# Designing a Minibinder Against Flavodoxin

The surface of flavodoxin that this binder covered was a patch of loops bordered by helices, with aromatic side chains set among charged and small polar ones. The binder was a helical protein of 70 residues. Every structure and every effect reported here came from a model's prediction, and none was measured.

Flavodoxin target: MSKSLIIYFSRADENYAVGYIEKGNTEITAEYVQELTGADMFKVEPLVPYSAEYNKCIEEAKVRVGNAPIKEELPDISEYDTVFVMSPIYWGTYAPEVETAIEGVDFSGKTIRVISTHEGSGLGSMVSDVKNICKGANVDSRGLAIKGTQVKDSKKIIQAWL

Starting binder: REELEKYFQTLSKKERVELFEIAFKVMKKLGMPVKYGDSLAELFEEIAEKLGAASESPKEQVEKFEKLAQ

In silico complex, binder last:
């Protein structure tokens, strides 16, 4: 039986277009993927929490590019055939902590599928950035971008894309 | 739009952040509403339209916007 893993970063609090939310858009989306696929979930947690205010969060994300420590490293992923990499779009790509989580990990022979949540930017450069960092993986070039305002109603869209 | 996206894919993440900041600065100087949720390509297209530079290459637009941001 093939196994799937969801690697995701998600942030609640104040967001640009949707305003303050108690559960992050990417977490809602990841839960739908888990319901549809039975995938295990790994939440990427920043070592230092992001500020609750949107403008401060985005400035923190900018500073953390290339240096974004996380609380826990990925477990052994050797048994997973498919990996979903999921993030909101910060500065045109995944959150910097997602890079820390997947950098240096061996994804050889695995299929990687990319989902963004966004407030107008779509996928940005997220698919190409995942391809660049996950060398040897089969990264599906057809990513899925879900606008934050549509996340709650996105299960059928996700199912059709899978 | 496609030409902009291809060009941006050749850049590092830090370089793309710098272009976002340039775009925001130029939009503020031109009195345009700054749309923090738009993609970099969308921001560039909006600025280029305002400046009459839509036919310029991505590299030419970057040079022009950098000059205006200073």
């Amino acid at each position: 039986m093939s196994k799937s893993l969801i690697i995701y970063f998600s942030r609640a609090d104040e967001n640009y277009a949707v305003g303050y939310i108690e559960k992050g858009n990417t977490e809602i989306t990841a839960e739908y993927v888990q319901e549809l696929t039975g995938a295990d979930m790994f939440k990427v947690e920043p070592l230092v929490p992001y500020s609750a205010e949107y403008n401060k969060c985005i400035e923190e994300a900018k500073v953390r590019v290339g240096n974004a420590p996380i609380k826990e490293e990925l477990p052994d992923i050797s048994e997973y055939d498919t990996v979903f990499v999921m993030s909101p779009i910060y500065w045109g790509t995944y959150a910097p902590e997602v890079e820390t989580a997947i950098e240096g990990v061996d994804f050889s022979g695995k299929t990687i599928r990319v989902i963004s949540t966004h407030e107008g930017s779509g996928l940005g450069s997220m698919v190409s950035d995942v391809k660049n960092i996950c060398k040897g993986a089969n990264v599906d070039s057809r990513g899925l971008a879900i606008k934050g305002t549509q996340v709650k109603d996105s299960k059928k869209i996700i199912q059709a894309w899978l | 739009r496609e030409e902009l996206e291809k060009y941006f894919q050749t850049l590092s993440k830090k370089e793309r952040v710098e272009l976002f900041e340039i775009a925001f600065k130029v939009m503020k100087k031109l009195g345009m509403p700054v749309k923090y949720g738009d993609s970099l390509a969308e921001l560039f297209e909006e600025i280029a339209e305002k400046l009459g530079a839509a036919s310029e290459s991505p590299k030419e637009q970057v040079e022009k916007f950098e000059k205006l941001a200073q």

The binder's second helix lay across the target's W91, and the loop after that helix ran past the target's Y16 and S121. Each mutant was built on the running best and compared with it. All replacements were in the binder.

## Helix 2 and the following loop

The first mutant, R1M + V17I + Y36K, was predicted to boost binding greatly. The binder's M1, like the arginine before it, made no lasting contact. Isoleucine 17 rested against the target's K62 and W91 as valine had, with an extra carbon that may have filled the space better. Lysine 36 kept the tyrosine's packing and backbone hydrogen bond with the target's Y16 and added a hydrogen bond to the target's N55. The credit could not be divided, and all three were carried forward.

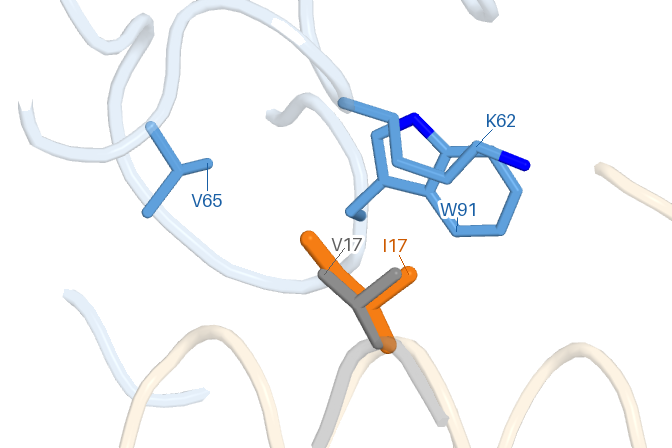
V17I beside the target's K62, V65 and W91, with the old side chain gray, the new one orange and target residues blue. These views use one predicted model apiece and draw its polar contacts as dashes; the text goes by what most predictions agree on, which may be fewer bonds.

With K35N + D38A, predicted binding was improved. Before and after, the binder's residue 35 only grazed the target's Y16, and residue 38 only grazed its G120 and S121, so the contacts did not explain the gain. This mutant became the running best.

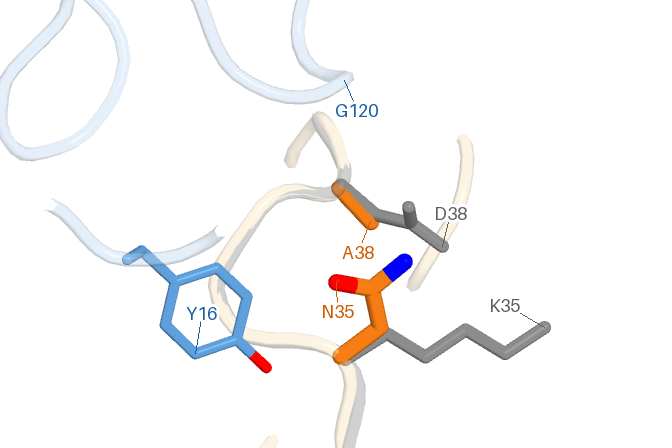
D38A and K35N with the target's Y16 and G120.

E21D + G37Q was predicted to impair binding severely. The binder's E21 had lain against the target's W91 and formed a salt bridge with its K62. The shorter aspartate kept the bridge but lost the ring. Glutamine 37 retained glycine's backbone hydrogen bond with the target's S121, touched its Y16 and E119, and hydrogen-bonded to its Y54. Meanwhile the binder's K36 lost its hold on Y16 and N55, suggesting that the new side chain had displaced its neighbour.

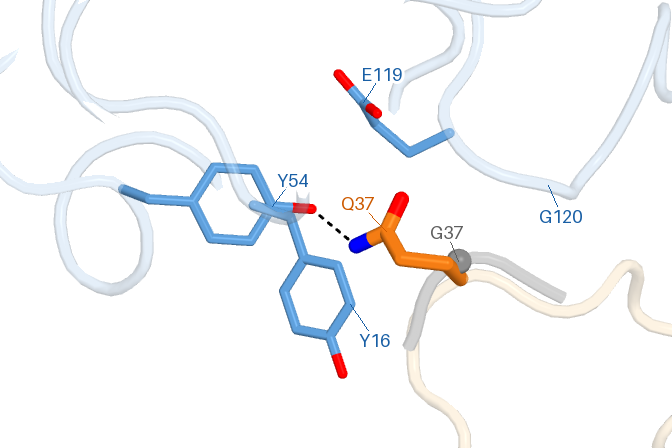
G37Q among the target's Y16, Y54, E119 and G120.

F20Y + E21Q + S39N was also much less likely to bind, by the model. Tyrosine 20 still covered the target's W91 and G92, and asparagine 39 still met its S121. Glutamine 21 stayed against W91 and removed a negative charge near the target's E59, but gave up the salt bridge with K62. The binder's R16 also slipped off the target's S125. The missing bridge was one plausible cost, and a new hydroxyl in a greasy contact was another.

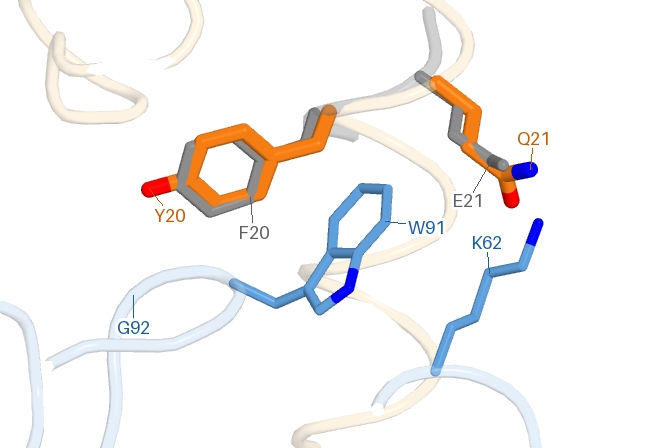
E21Q and F20Y with the target's K62, W91 and G92.

## Charged side chains and loop residue 39

Predicted binding was sharply reduced by R16Q + K36I + S39Y. The model could not place this mutant reliably, so only the old contacts offered clues. The binder's R16 had formed a salt bridge with the target's D129, which neutral glutamine could not reproduce. Isoleucine had no side-chain donor for the target's N55, and tyrosine was far bulkier than the serine that had sat against the target's S121.

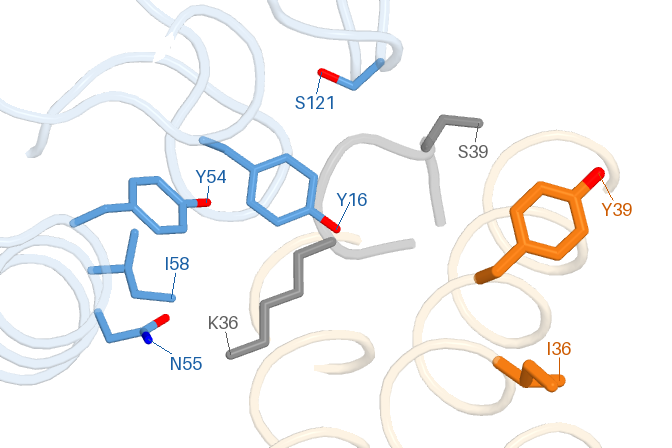
K36I and S39Y, laid onto the earlier design's pose, near the target's Y16, N55 and S121.

K13N + K36I + S39Q was predicted to weaken binding greatly, again with no trustworthy placement. The binder's K13, in helix 2, had stretched along the target's T93, Y94 and D129 and paired with its E99. Asparagine lacked both the length and the charge for that job. This mutant shared K36I and a larger residue 39 with the previous one, so those changes could equally have been responsible.

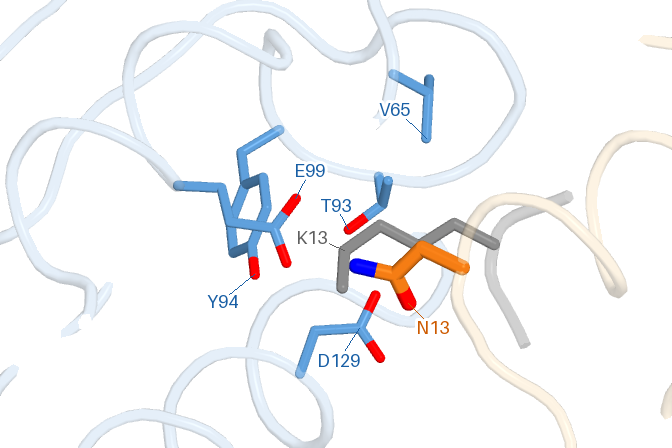
K13N with the target's T93, Y94, E99 and D129.

Q9L + G37R was predicted to diminish binding substantially. In helix 1, leucine 9 kept glutamine's contact with the target's S128 and also reached its S125, where the binder's R16 traded packing for a hydrogen bond. Arginine 37 kept the backbone bond to the target's S121 and gained a salt bridge with its E119. However, the binder's K36 lost its hydrogen bonds to the target's Y16 and N55. As with glutamine, a side chain at 37 seemed to gain contacts at its neighbour's expense.

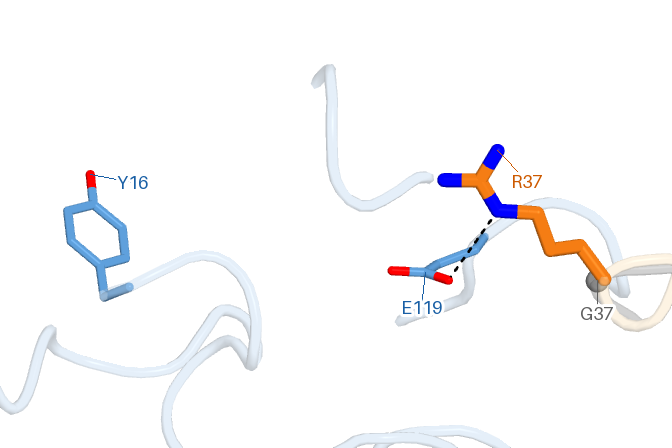
G37R beside the target's Y16 and E119.

## Around the target's W91 and D129

For I17L + E42D, predicted binding was greatly reduced. Leucine touched the target's K62 and W91 just as isoleucine had, and residue 42, in helix 3, still only brushed the target's G120. Elsewhere, the binder's R16 gained a hydrogen bond to the target's S125, but K13 came away from the target's Y94 and E21 from W91. Leucine branches one carbon farther from the backbone than isoleucine, and that shape may have shifted the helix.

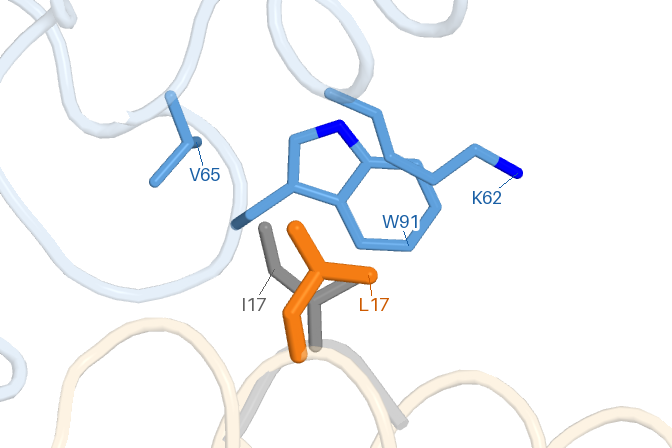
I17L with the target's K62, V65 and W91.

The model judged I17M + S39K far less likely to bind and found no convincing arrangement for the complex. Flexible, unbranched methionine may have fitted the target's K62 and W91 less snugly than isoleucine. Lysine also put a long, charged side chain where a small serine had met the target's S121. Either could have accounted for the loss.

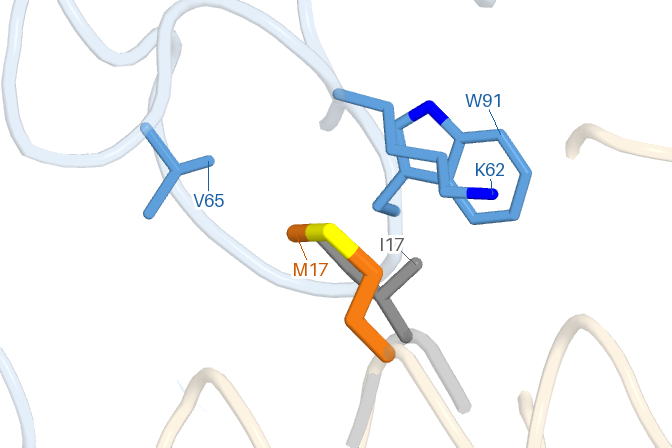
I17M with the target's K62, V65 and W91.

R16K + F24M + E42S was predicted to impair binding heavily, and its position on the target was uncertain. Lysine kept the positive charge but lacked the broad guanidinium group that arginine had offered the target's D129. Methionine removed an aromatic ring that had leaned on the target's W91. The binder's E42 had made only glancing contact, which made its replacement the least obvious suspect.

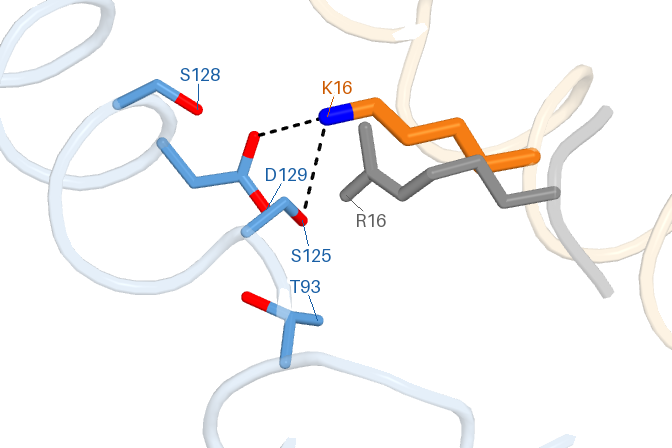
R16K near the target's T93, S125, S128 and D129.

## Outside the contact patch

E18K + E66K left predicted binding essentially unchanged. These binder positions, in helices 2 and 4, had no persistent contact with the target as either glutamate or lysine, which probably explained why reversing their charges mattered so little. The running best stayed as it was.

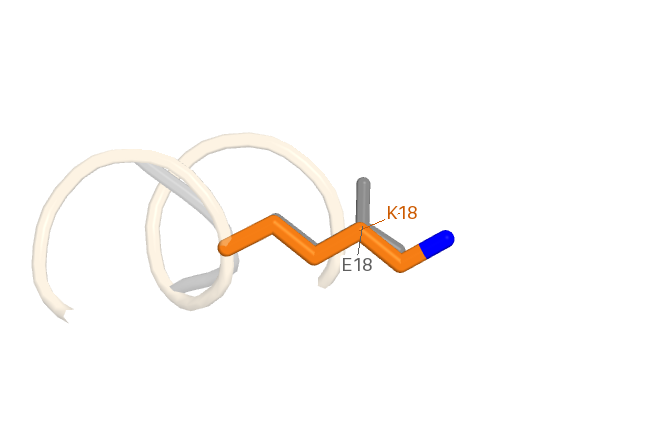
E18K, with no target residue close enough to be drawn.

## The backbone and the aromatic contacts

R16P + E21D + G37S was predicted to weaken binding drastically, and the model could not settle on a bound structure. Proline removed the charge that had paired with the target's D129, and it tends to distort a helix because it lacks a backbone NH. The mutant also shortened the side chain that had reached the target's W91 and added one at the loop glycine, so the causes could not be separated.

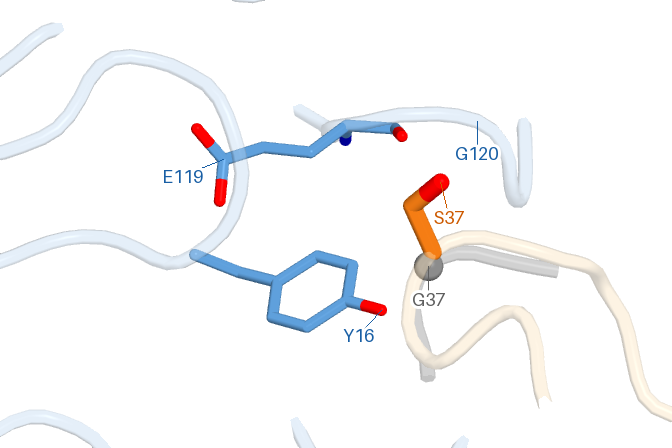
G37S, laid onto the earlier design's pose, near the target's Y16, E119 and G120.

A large drop in predicted binding followed F20M + F24Y + G37P. Methionine 20 held the target's W91 but lost its G92, while tyrosine 24 scarcely reached W91. Proline 37 touched the target's Y16 but lost the backbone hydrogen bond with its S121. The binder's S39 left S121 too, and K36 lost the target's N55. New hydrogen bonds from the binder's R16 to S125 and N35 to Y16 evidently did not compensate, nor did E21 moving away from the target's E59.

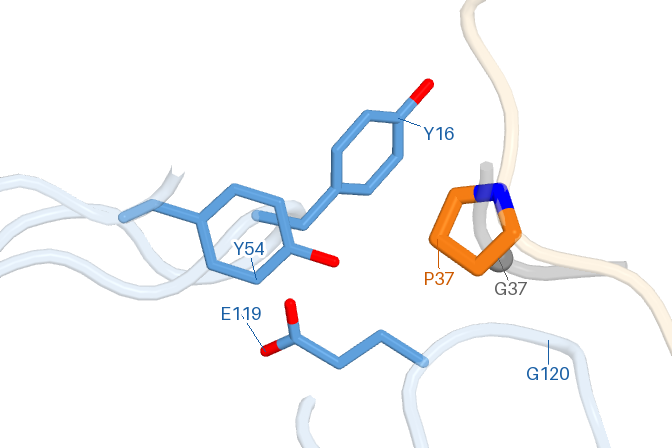
G37P among the target's Y16, Y54, E119 and G120.

## Helix 1 and the face of helix 2

Q9V + K13R + E21L was predicted to diminish binding, though less steeply. Valine 9 touched the target's S125 as well as S128. Arginine 13 kept the target's T93, Y94 and the salt bridge with E99, adding contact with V65 and a hydrogen bond to the Y94 backbone while losing D129. Leucine 21 stayed on the target's W91 but could not pair with its K62. Together with the aspartate and glutamine mutants, this suggested that position 21 needed both reach and negative charge.

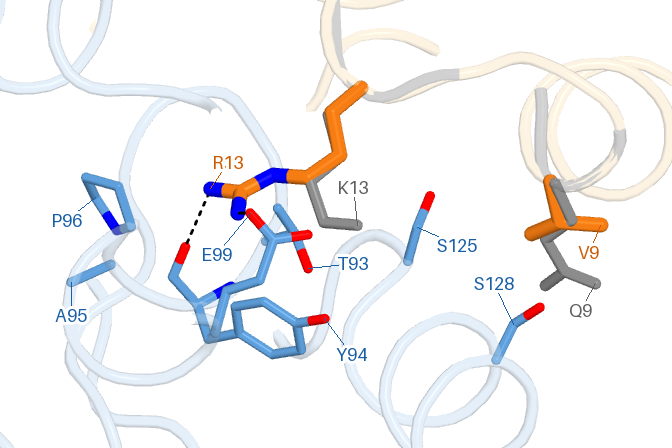
K13R and Q9V with the target's T93, Y94, E99, S125 and S128.

Q9E + E18K + K28E was predicted to strengthen binding and became the running best. Glutamate 9 lay against the target's S128 as glutamine had, and the binder's residues 18 and 28 remained out of steady contact. The contacts therefore gave no explanation. E18K had been part of a neutral mutant earlier, which pointed tentatively to the other replacements.

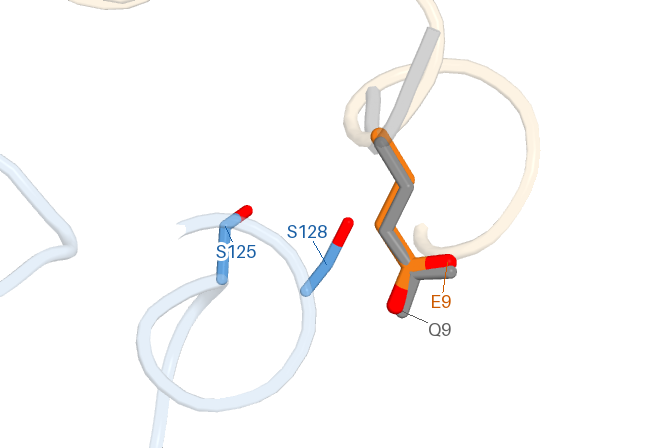
Q9E beside the target's S125 and S128.

R16L + I17P made the binder much less likely to bind, by the model, and yielded no dependable complex. Leucine could not replace arginine's salt bridge with the target's D129. Proline took away the isoleucine that had met the target's K62 and W91, and probably disturbed the main binding helix as well.

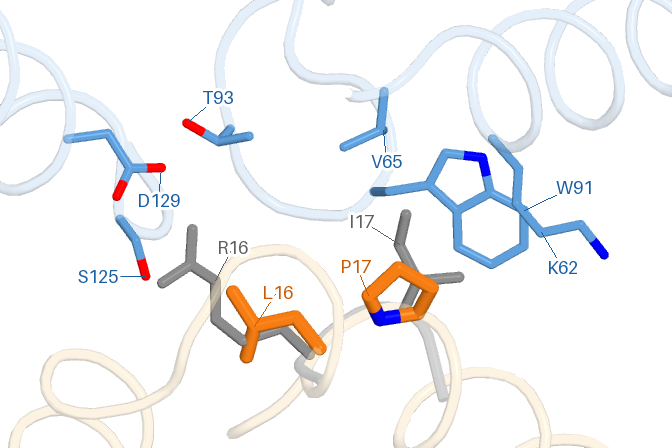
I17P and R16L, laid onto the earlier design's pose, near the target's K62, W91, S125 and D129.

F20M + E21Y was predicted to impair binding strongly, with the binder's placement left in doubt. Methionine removed the flat ring that had covered the target's W91 and G92. Tyrosine brought bulk but no charge to the position that had paired with the target's K62. Both may have loosened the fit around the tryptophan.

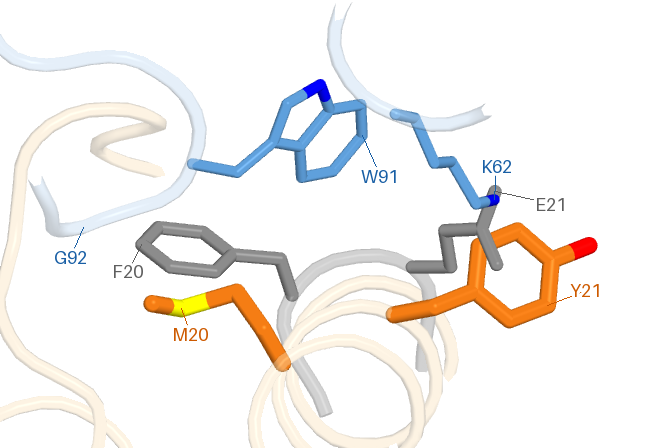
F20M and E21Y with the target's K62, W91 and G92.

## The whole interface

The overall best design carried R1M + Q9E + V17I + E18K + K28E + K35N + Y36K + D38A. It was predicted to bind far better than the starting binder, and the model was confident of its interface.

Final binder: MEELEKYFETLSKKERIKLFEIAFKVMEKLGMPVNKGASLAELFEEIAEKLGAASESPKEQVEKFEKLAQ

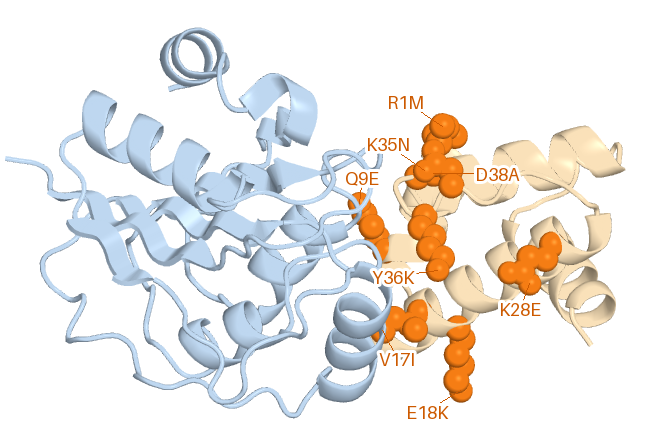
The final complex, with the target pale blue, the binder pale orange and side chains that differ from the start as orange spheres.

Because replacements always came in groups, preferences at single positions remained inferences. The predictions favored a close hydrophobic fit around the target's W91, using isoleucine at binder position 17 and phenylalanines at 20 and 24. Around that core, they favored long, charged binder side chains: K13 for the target's E99, R16 for its D129, and E21 reaching both its K62 and W91.

In the binder's loop, the predictions favored K36 against the target's Y16 and N55, a small serine at 39, and glycine at 37, whose backbone hydrogen-bonded to the target's G120 and S121 in the final design. They argued against prolines in helix 2, larger residues at 37 or 39, and even conservative replacements of the side chains around W91. A new contact was no advantage in the model when it came with the loss of established ones.